Mutations in a minibinder against a NUDIX hydrolase

Target, a NUDIX hydrolase from Bacteroidota: MDEIVKAMYSHKVRVRVCGLCFEGASLLMVKHIGLGEKGILWSPPGGGMEFGETAEQCLMREFEEETGLIIEPVEFLFVNEFKNENLHAIELFFSVRRTGGYLKKGNDPELPSHHQLIKAVKFVTFDELKVMPVENKHNVFRKIDDISDVLNMRGYFKFWQ

Starting binder: SSARERIIRQMRERLEAATELSPTGRNQMEQAIKVLEDNSDLPNEELTKLLPIVFVKMAKKGIEFGFLSEKDLEQMAEIVEHAVDELRAL

Predicted structure:
Amino acid sequence: MDEIVKAMYSHKVRVRVCGLCFEGASLLMVKHIGLGEKGILWSPPGGGMEFGETAEQCLMREFEEETGLIIEPVEFLFVNEFKNENLHAIELFFSVRRTGGYLKKGNDPELPSHHQLIKAVKFVTFDELKVMPVENKHNVFRKIDDISDVLNMRGYFKFWQ
Amino acid sequence: SSARERIIRQMRERLEAATELSPTGRNQMEQAIKVLEDNSDLPNEELTKLLPIVFVKMAKKGIEFGFLSEKDLEQMAEIVEHAVDELRAL
């Protein structure tokens, strides 16, 4: 236990990748339990890069694991740096296109059905996204007024500041 | 069983005493307690394996999204380890 906890919290800069997958005006989102205030967080599919994989490989792996979808990256969009006293992460945002797969909520075989950490995977409209409480969605969506805003974002951001 | 109910009560008492725990840390410990509550039919040996797995997977995501501090993890790990030790003693 102690070694695992210590390895998880090692004062490292972490790299995460996130993918923006649209069908029409709706954005693919994953509902996580046990994150954020009140234990609910909606976020685009994505996750931490592992040693030896490229950002695109990580993105494709995370999409299949979390959503069942096969995707290809289309374009790199922007960076979001998240930093607080004891955590430092770089998040790379890509637009992606679905090329295959079947939309299916990720399921972790090591966890019982009632304790799965992903509760839902669905395409949400920006109207639905806008009315989500800020504590229940990724901070990147705090600056988005409509769907075109996210697709036109470029540069280097620090949304949590 | 009454022994398992005692362990759940101890986890809740420790969680209540952890007043500085972040909202995410507190929610994750409620989920850890729920593992014991929802799996009353599992042998204690299986719970000693399952509880750490659930904790590590939740905590990893909490770190990745920036919701957990090192202090959070230390307090959470103490609660989980104590429960695992008590389960093993049964």

All structures and binding effects here are computed with a model rather than measured.

1. Computed for K57F/F65W/E70L: weaker binding than the starting binder, which remains the current lead. In binder helix 3, F57 still lies against the target's D108, E110 and L111 but cannot form the lysine's salt bridges to the two acids. W65 keeps most of the phenylalanine's neighbors, trading target H32 for H138, and L70 in helix 4 loses a backbone hydrogen bond to target Y9. Any of the three mutations could be responsible.

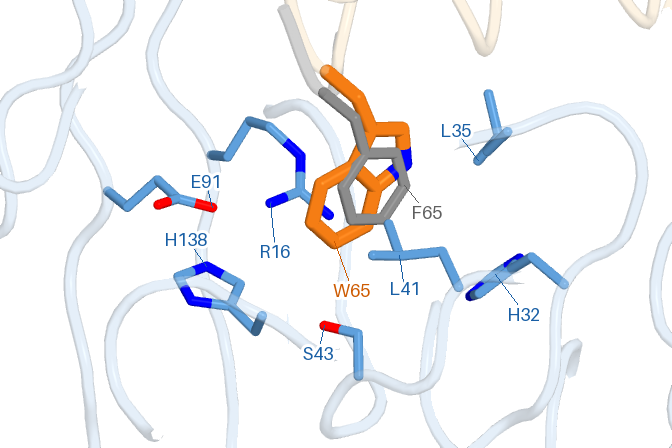
F65W, with the old side chain in gray, the new one in orange and target residues, including R16, H32, L35 and H138, in blue. Each close-up shows one of several predicted models, with close polar atoms joined by dashes; a bond that most other predictions lack is treated as absent in the text.

2. With I53A/A83V in place, the binder is predicted to underperform the current lead. I53 in helix 3 only grazes target E110 and L111, and alanine grazes L111 alone. Position 83 in helix 4 has no stable contact with the target before or after, so the contacts do little to explain the loss.

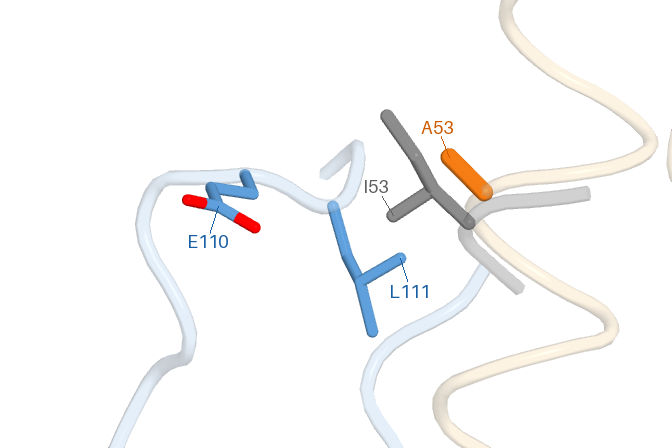
I53A beside target E110 and L111.

3. When F65G/V80S is introduced, modelled binding is weakened. Binder F65 sits among target R16, H32, L35, L41 and S43, whereas glycine gives up all of these and only brushes F82. S80 in helix 4 makes firmer contact with target M1 than valine does. Emptying the site around the ring is the likelier cause, though neither mutation is tested alone.

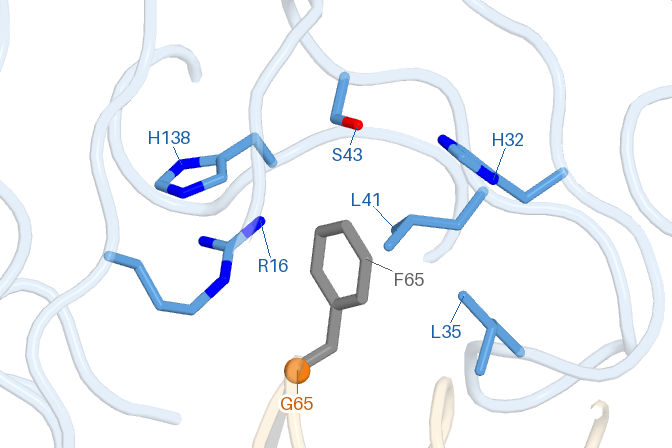
F65G among target R16, H32, L35, L41 and S43.

4. Against the current lead, T24K/M58I is expected to lose heavily on binding. In the lead, T24 in helix 2 hydrogen-bonds to the backbone of target G36, and M58 in helix 3 rests on target L117. The candidate cannot be placed reliably on the target, so its contacts are unknown. A long lysine may be unable to reproduce the bond made by the short threonine.

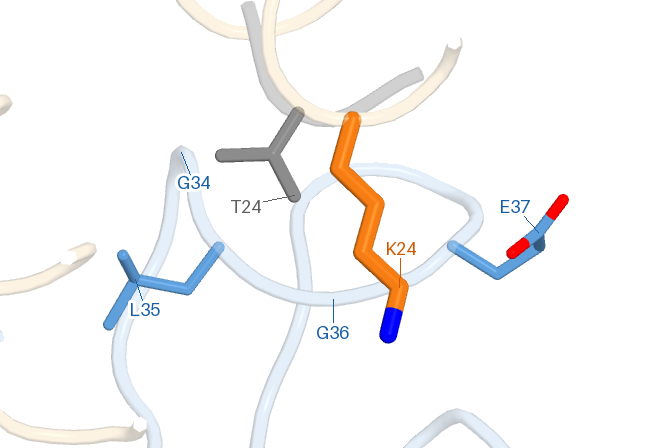
T24K near target G34, L35, G36 and E37.

5. The prediction for F65D/L73F is reduced affinity. Binder D65 forms a salt bridge with target R16 but leaves H32, L35, L41 and S43. In helix 4, F73 keeps the leucine's contact with target V5 and loses Y9. The result suggests that a new charge pair cannot make up for this much lost packing.

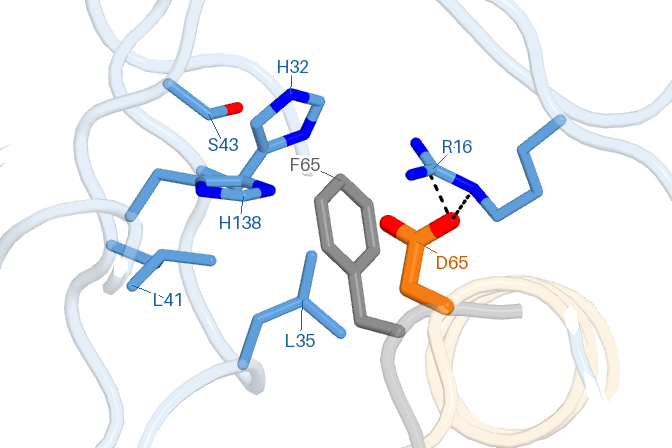
F65D with target R16, H32, L35, L41 and S43.

6. Computed for I53N/K57L/F65Y: much weaker binding, with no dependable model of the complex. All three mutations fall in binder helix 3. Leucine removes the charge that pairs with target D108 and E110, tyrosine brings a hydroxyl to a partly hydrophobic site, and asparagine generally suits helices poorly. Their effects cannot be separated.

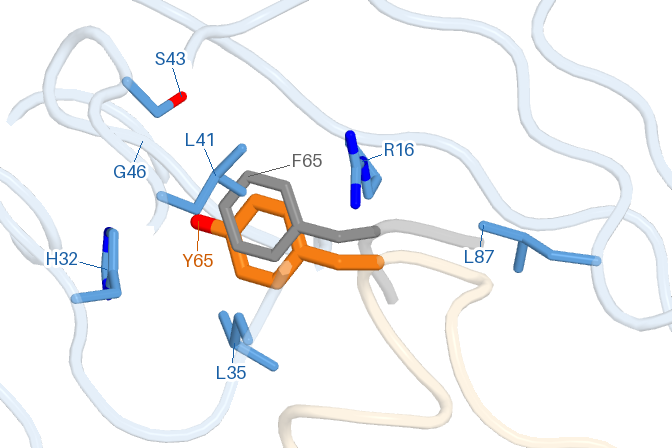
F65Y among target R16, H32, L35, L41 and S43.

7. With K57I/A77M in place, the binder is predicted to fall far short of the current lead. I57 touches target L111 and L117, but the salt bridges to D108 and E110 disappear. M77 in helix 4 packs against target M1 and V5, where alanine scarcely reaches V5. Every candidate that replaces K57 has fared worse, which suggests that this acidic target loop favors a positive partner.

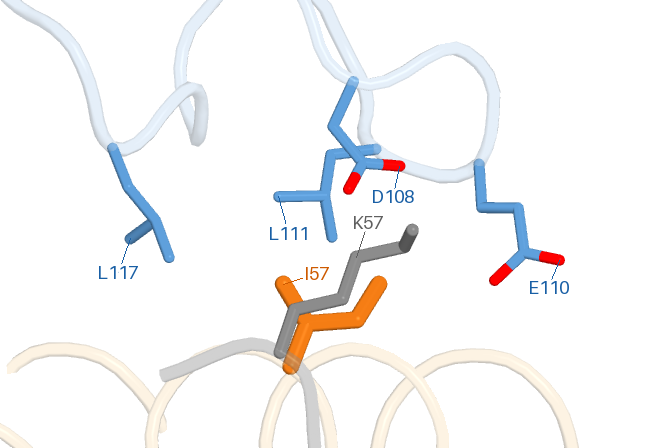
K57I beside target D108, E110, L111 and L117.

8. When D38E/V54F/M76Q is introduced, predicted binding improves, and this candidate becomes the current lead. In helix 3, V54 contacts only target L111, while F54 extends across L111, H115 and L117. E38 in helix 2 lies against H115 as the aspartate does, and position 76 in helix 4 stays out of steady contact. The ring's broader coverage is the most plausible source of the gain, which comes even as binder K34 loses touch with H115.

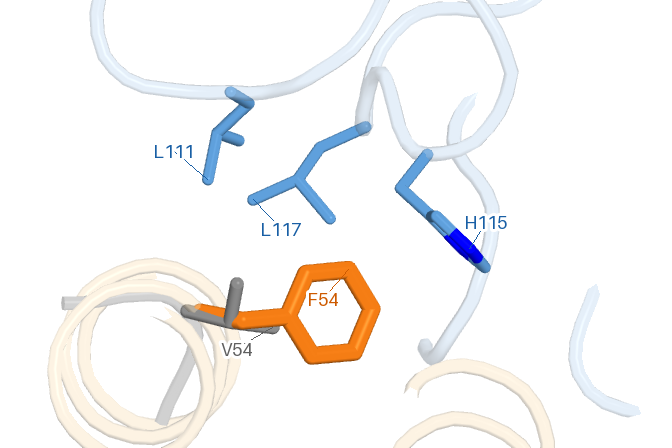
V54F with target L111, H115 and L117.

9. Against the current lead, N39D/F67M is expected to win on binding, and both mutations are carried forward. Each sits in a binder loop and keeps its partners: D39 hydrogen-bonds to target H114 and H115, and M67 lies against target L35, G36 and L41. Binder T24 also gains contact with L35. A carboxylate may accept hydrogen bonds from the histidines more strongly, or flexible methionine may fit better, but such similar contacts leave the cause open.

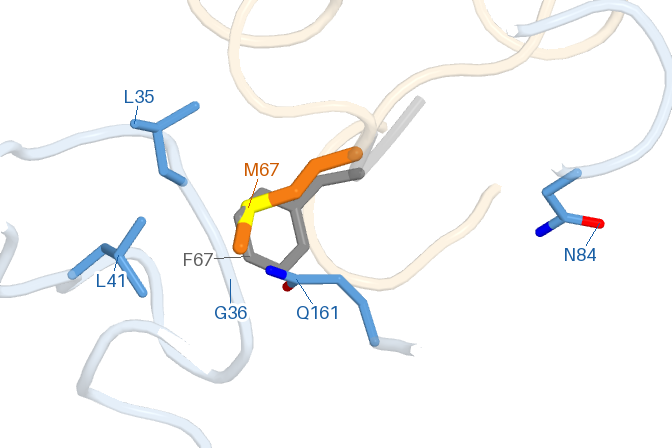
F67M near target L35, G36 and L41.

10. The prediction for F54N/S69V is sharply reduced affinity, and no reliable bound arrangement emerges. In the lead, F54 covers target L111, H115 and L117, while loop residue S69 only skims target Y9 and E85. A small polar side chain probably serves the leucine-rich patch poorly, although S69V may contribute.

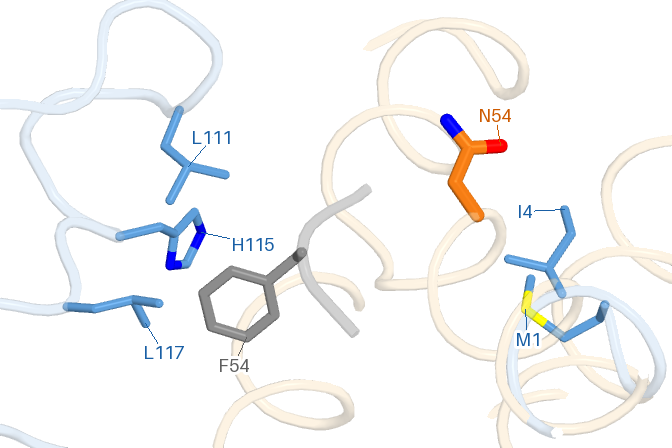
F54N laid onto the current lead's pose, with target L111, H115 and L117.

11. Computed for F55A/M58I: tighter binding, making this the current lead. In helix 3, A55 still touches target M1, and I58 keeps target L117 while adding G34. Binder V56 shifts from target M8 to M1, while binder P52 loses M1 and F65 loses target R16. The helix may be seating slightly differently, and neither mutation can take sole credit. M58I also appears in candidate 4, which points to T24K as the problem there, although the surrounding sequence differs.

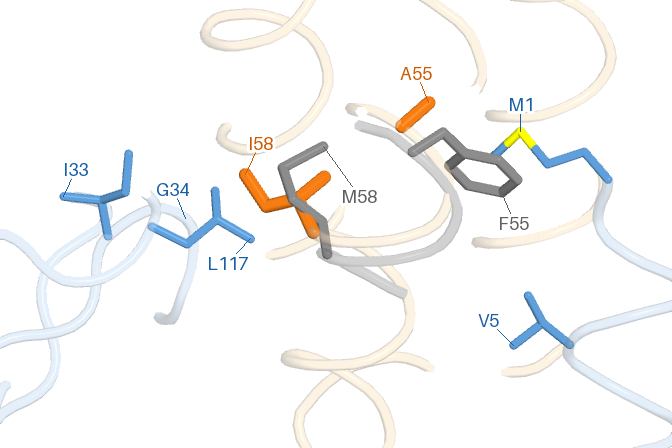
M58I and F55A with target M1, V5, I33, G34 and L117.

12. With I63V/G66T in place, the binder is predicted to underperform the current lead by a wide margin, and its position on the target is uncertain. The lead's I63 in helix 3 contacts target V5, Y9 and L87, and loop residue G66 lightly touches target F82 and N84. Valine may leave a gap, while threonine may crowd the target or prevent a backbone turn that glycine allows.

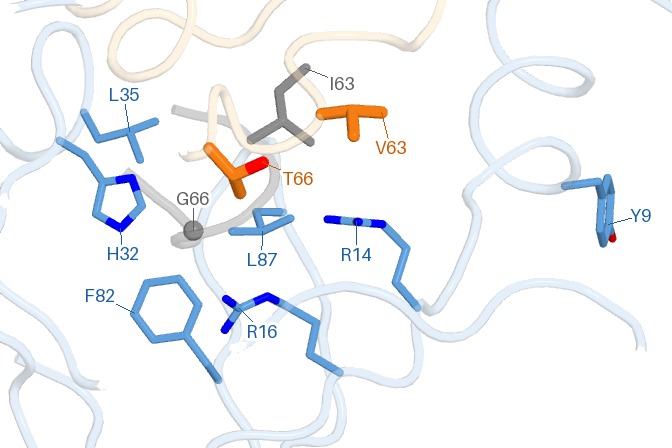
I63V and G66T with target residues including Y9, F82 and L87.

13. When P52A/G66T is introduced, modelled binding is greatly weakened, again without a trustworthy complex. P52 in helix 3 has no persistent target contact in the lead, so suspicion falls on G66T, near target F82 and N84. An effect of the proline on the binder's own shape cannot be excluded.

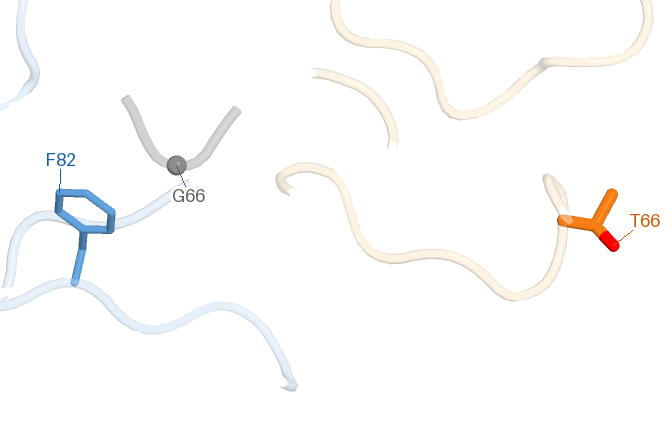
G66T laid onto the current lead's pose, beside target F82.

14. Against the current lead, R6E/I53K is expected to roughly tie on binding, and it is not carried forward. Position 6 in helix 1 makes no lasting target contact with either side chain. K53 lies against target E110, which isoleucine only grazes, but forms no salt bridge. Simply placing a positive charge near this acid appears to offer little.

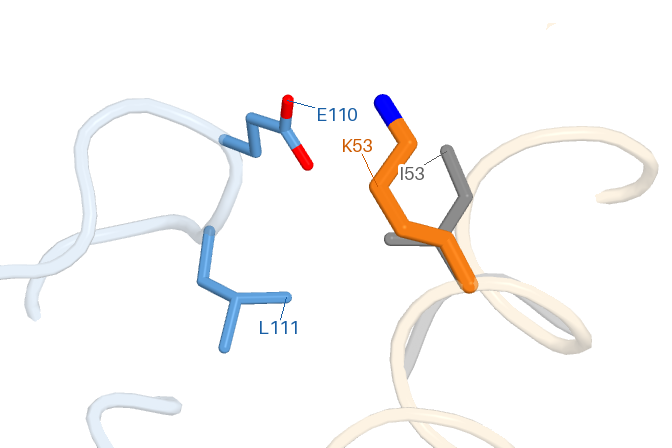
I53K beside target E110 and L111.

15. The prediction for Q31E/N44S/G66T is a large loss of affinity, and the new contacts cannot be assigned. In the lead, Q31 in helix 2 just reaches target I33, and N44 in helix 3 has no regular target partner. The recurring G66T is the likeliest cause, though the added charge at position 31 could also matter.

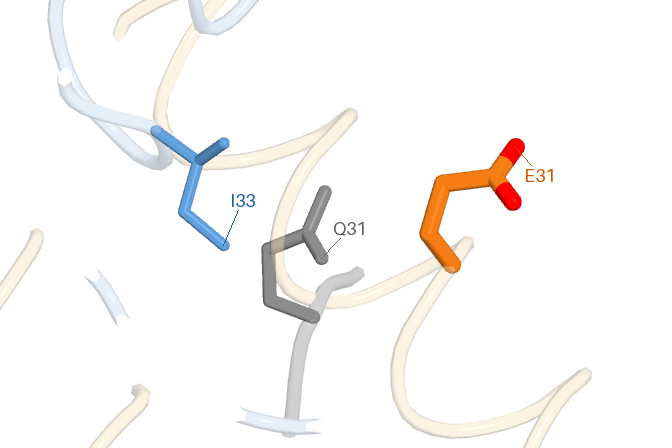
Q31E laid onto the current lead's pose, beside target I33.

16. Computed for P23G/G66T: far weaker binding, with no well-defined placement on the target. The lead's P23 in helix 2 rests against target E37, and glycine would remove that ring and loosen the backbone. G66T is never tested alone, but all four candidates containing it fare much worse, suggesting that this binder loop needs glycine's small size or flexibility.

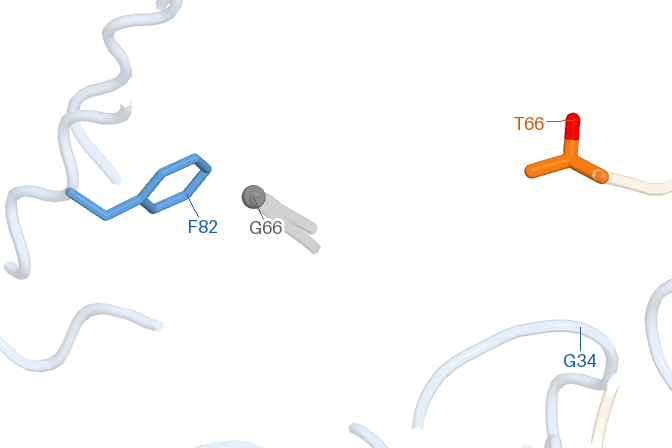
G66T laid onto the current lead's pose, with target G34 and F82.

The best design is candidate 11, which carries D38E/N39D/V54F/F55A/M58I/F67M/M76Q. It is predicted to bind far better than the starting binder, and its interface is modelled with confidence.

Final binder: SSARERIIRQMRERLEAATELSPTGRNQMEQAIKVLEEDSDLPNEELTKLLPIFAVKIAKKGIEFGMLSEKDLEQQAEIVEHAVDELRAL

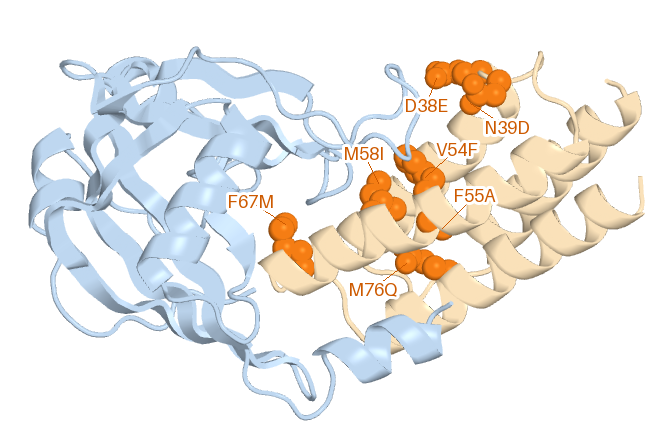
The final complex, with the target in pale blue, the binder in pale orange and side chains that differ from the start as orange spheres.

The predictions favor a binder whose helix 3 combines hydrophobic packing with a well-placed positive charge. That means lysine at 57 for target D108 and E110, phenylalanine at 54 across target L111, H115 and L117, and phenylalanine at 65 among target H32, L35, L41 and S43. Around these, the best design places I58 against target G34 and L117, I63 against V5, Y9 and L87, and M67 against L35 and L41, while alanine suffices at 55. Short polar side chains complete the interface, with binder T24 bonding to the backbone of target G36 and binder D39 to target H114 and H115.

The predictions disfavor hydrophobic replacements for K57, asparagine at 54, threonine at 66 and probably lysine at 24. Candidates with glycine, aspartate, tyrosine or tryptophan at 65 also all fall behind. Because every candidate combines mutations, each of these preferences is an inference.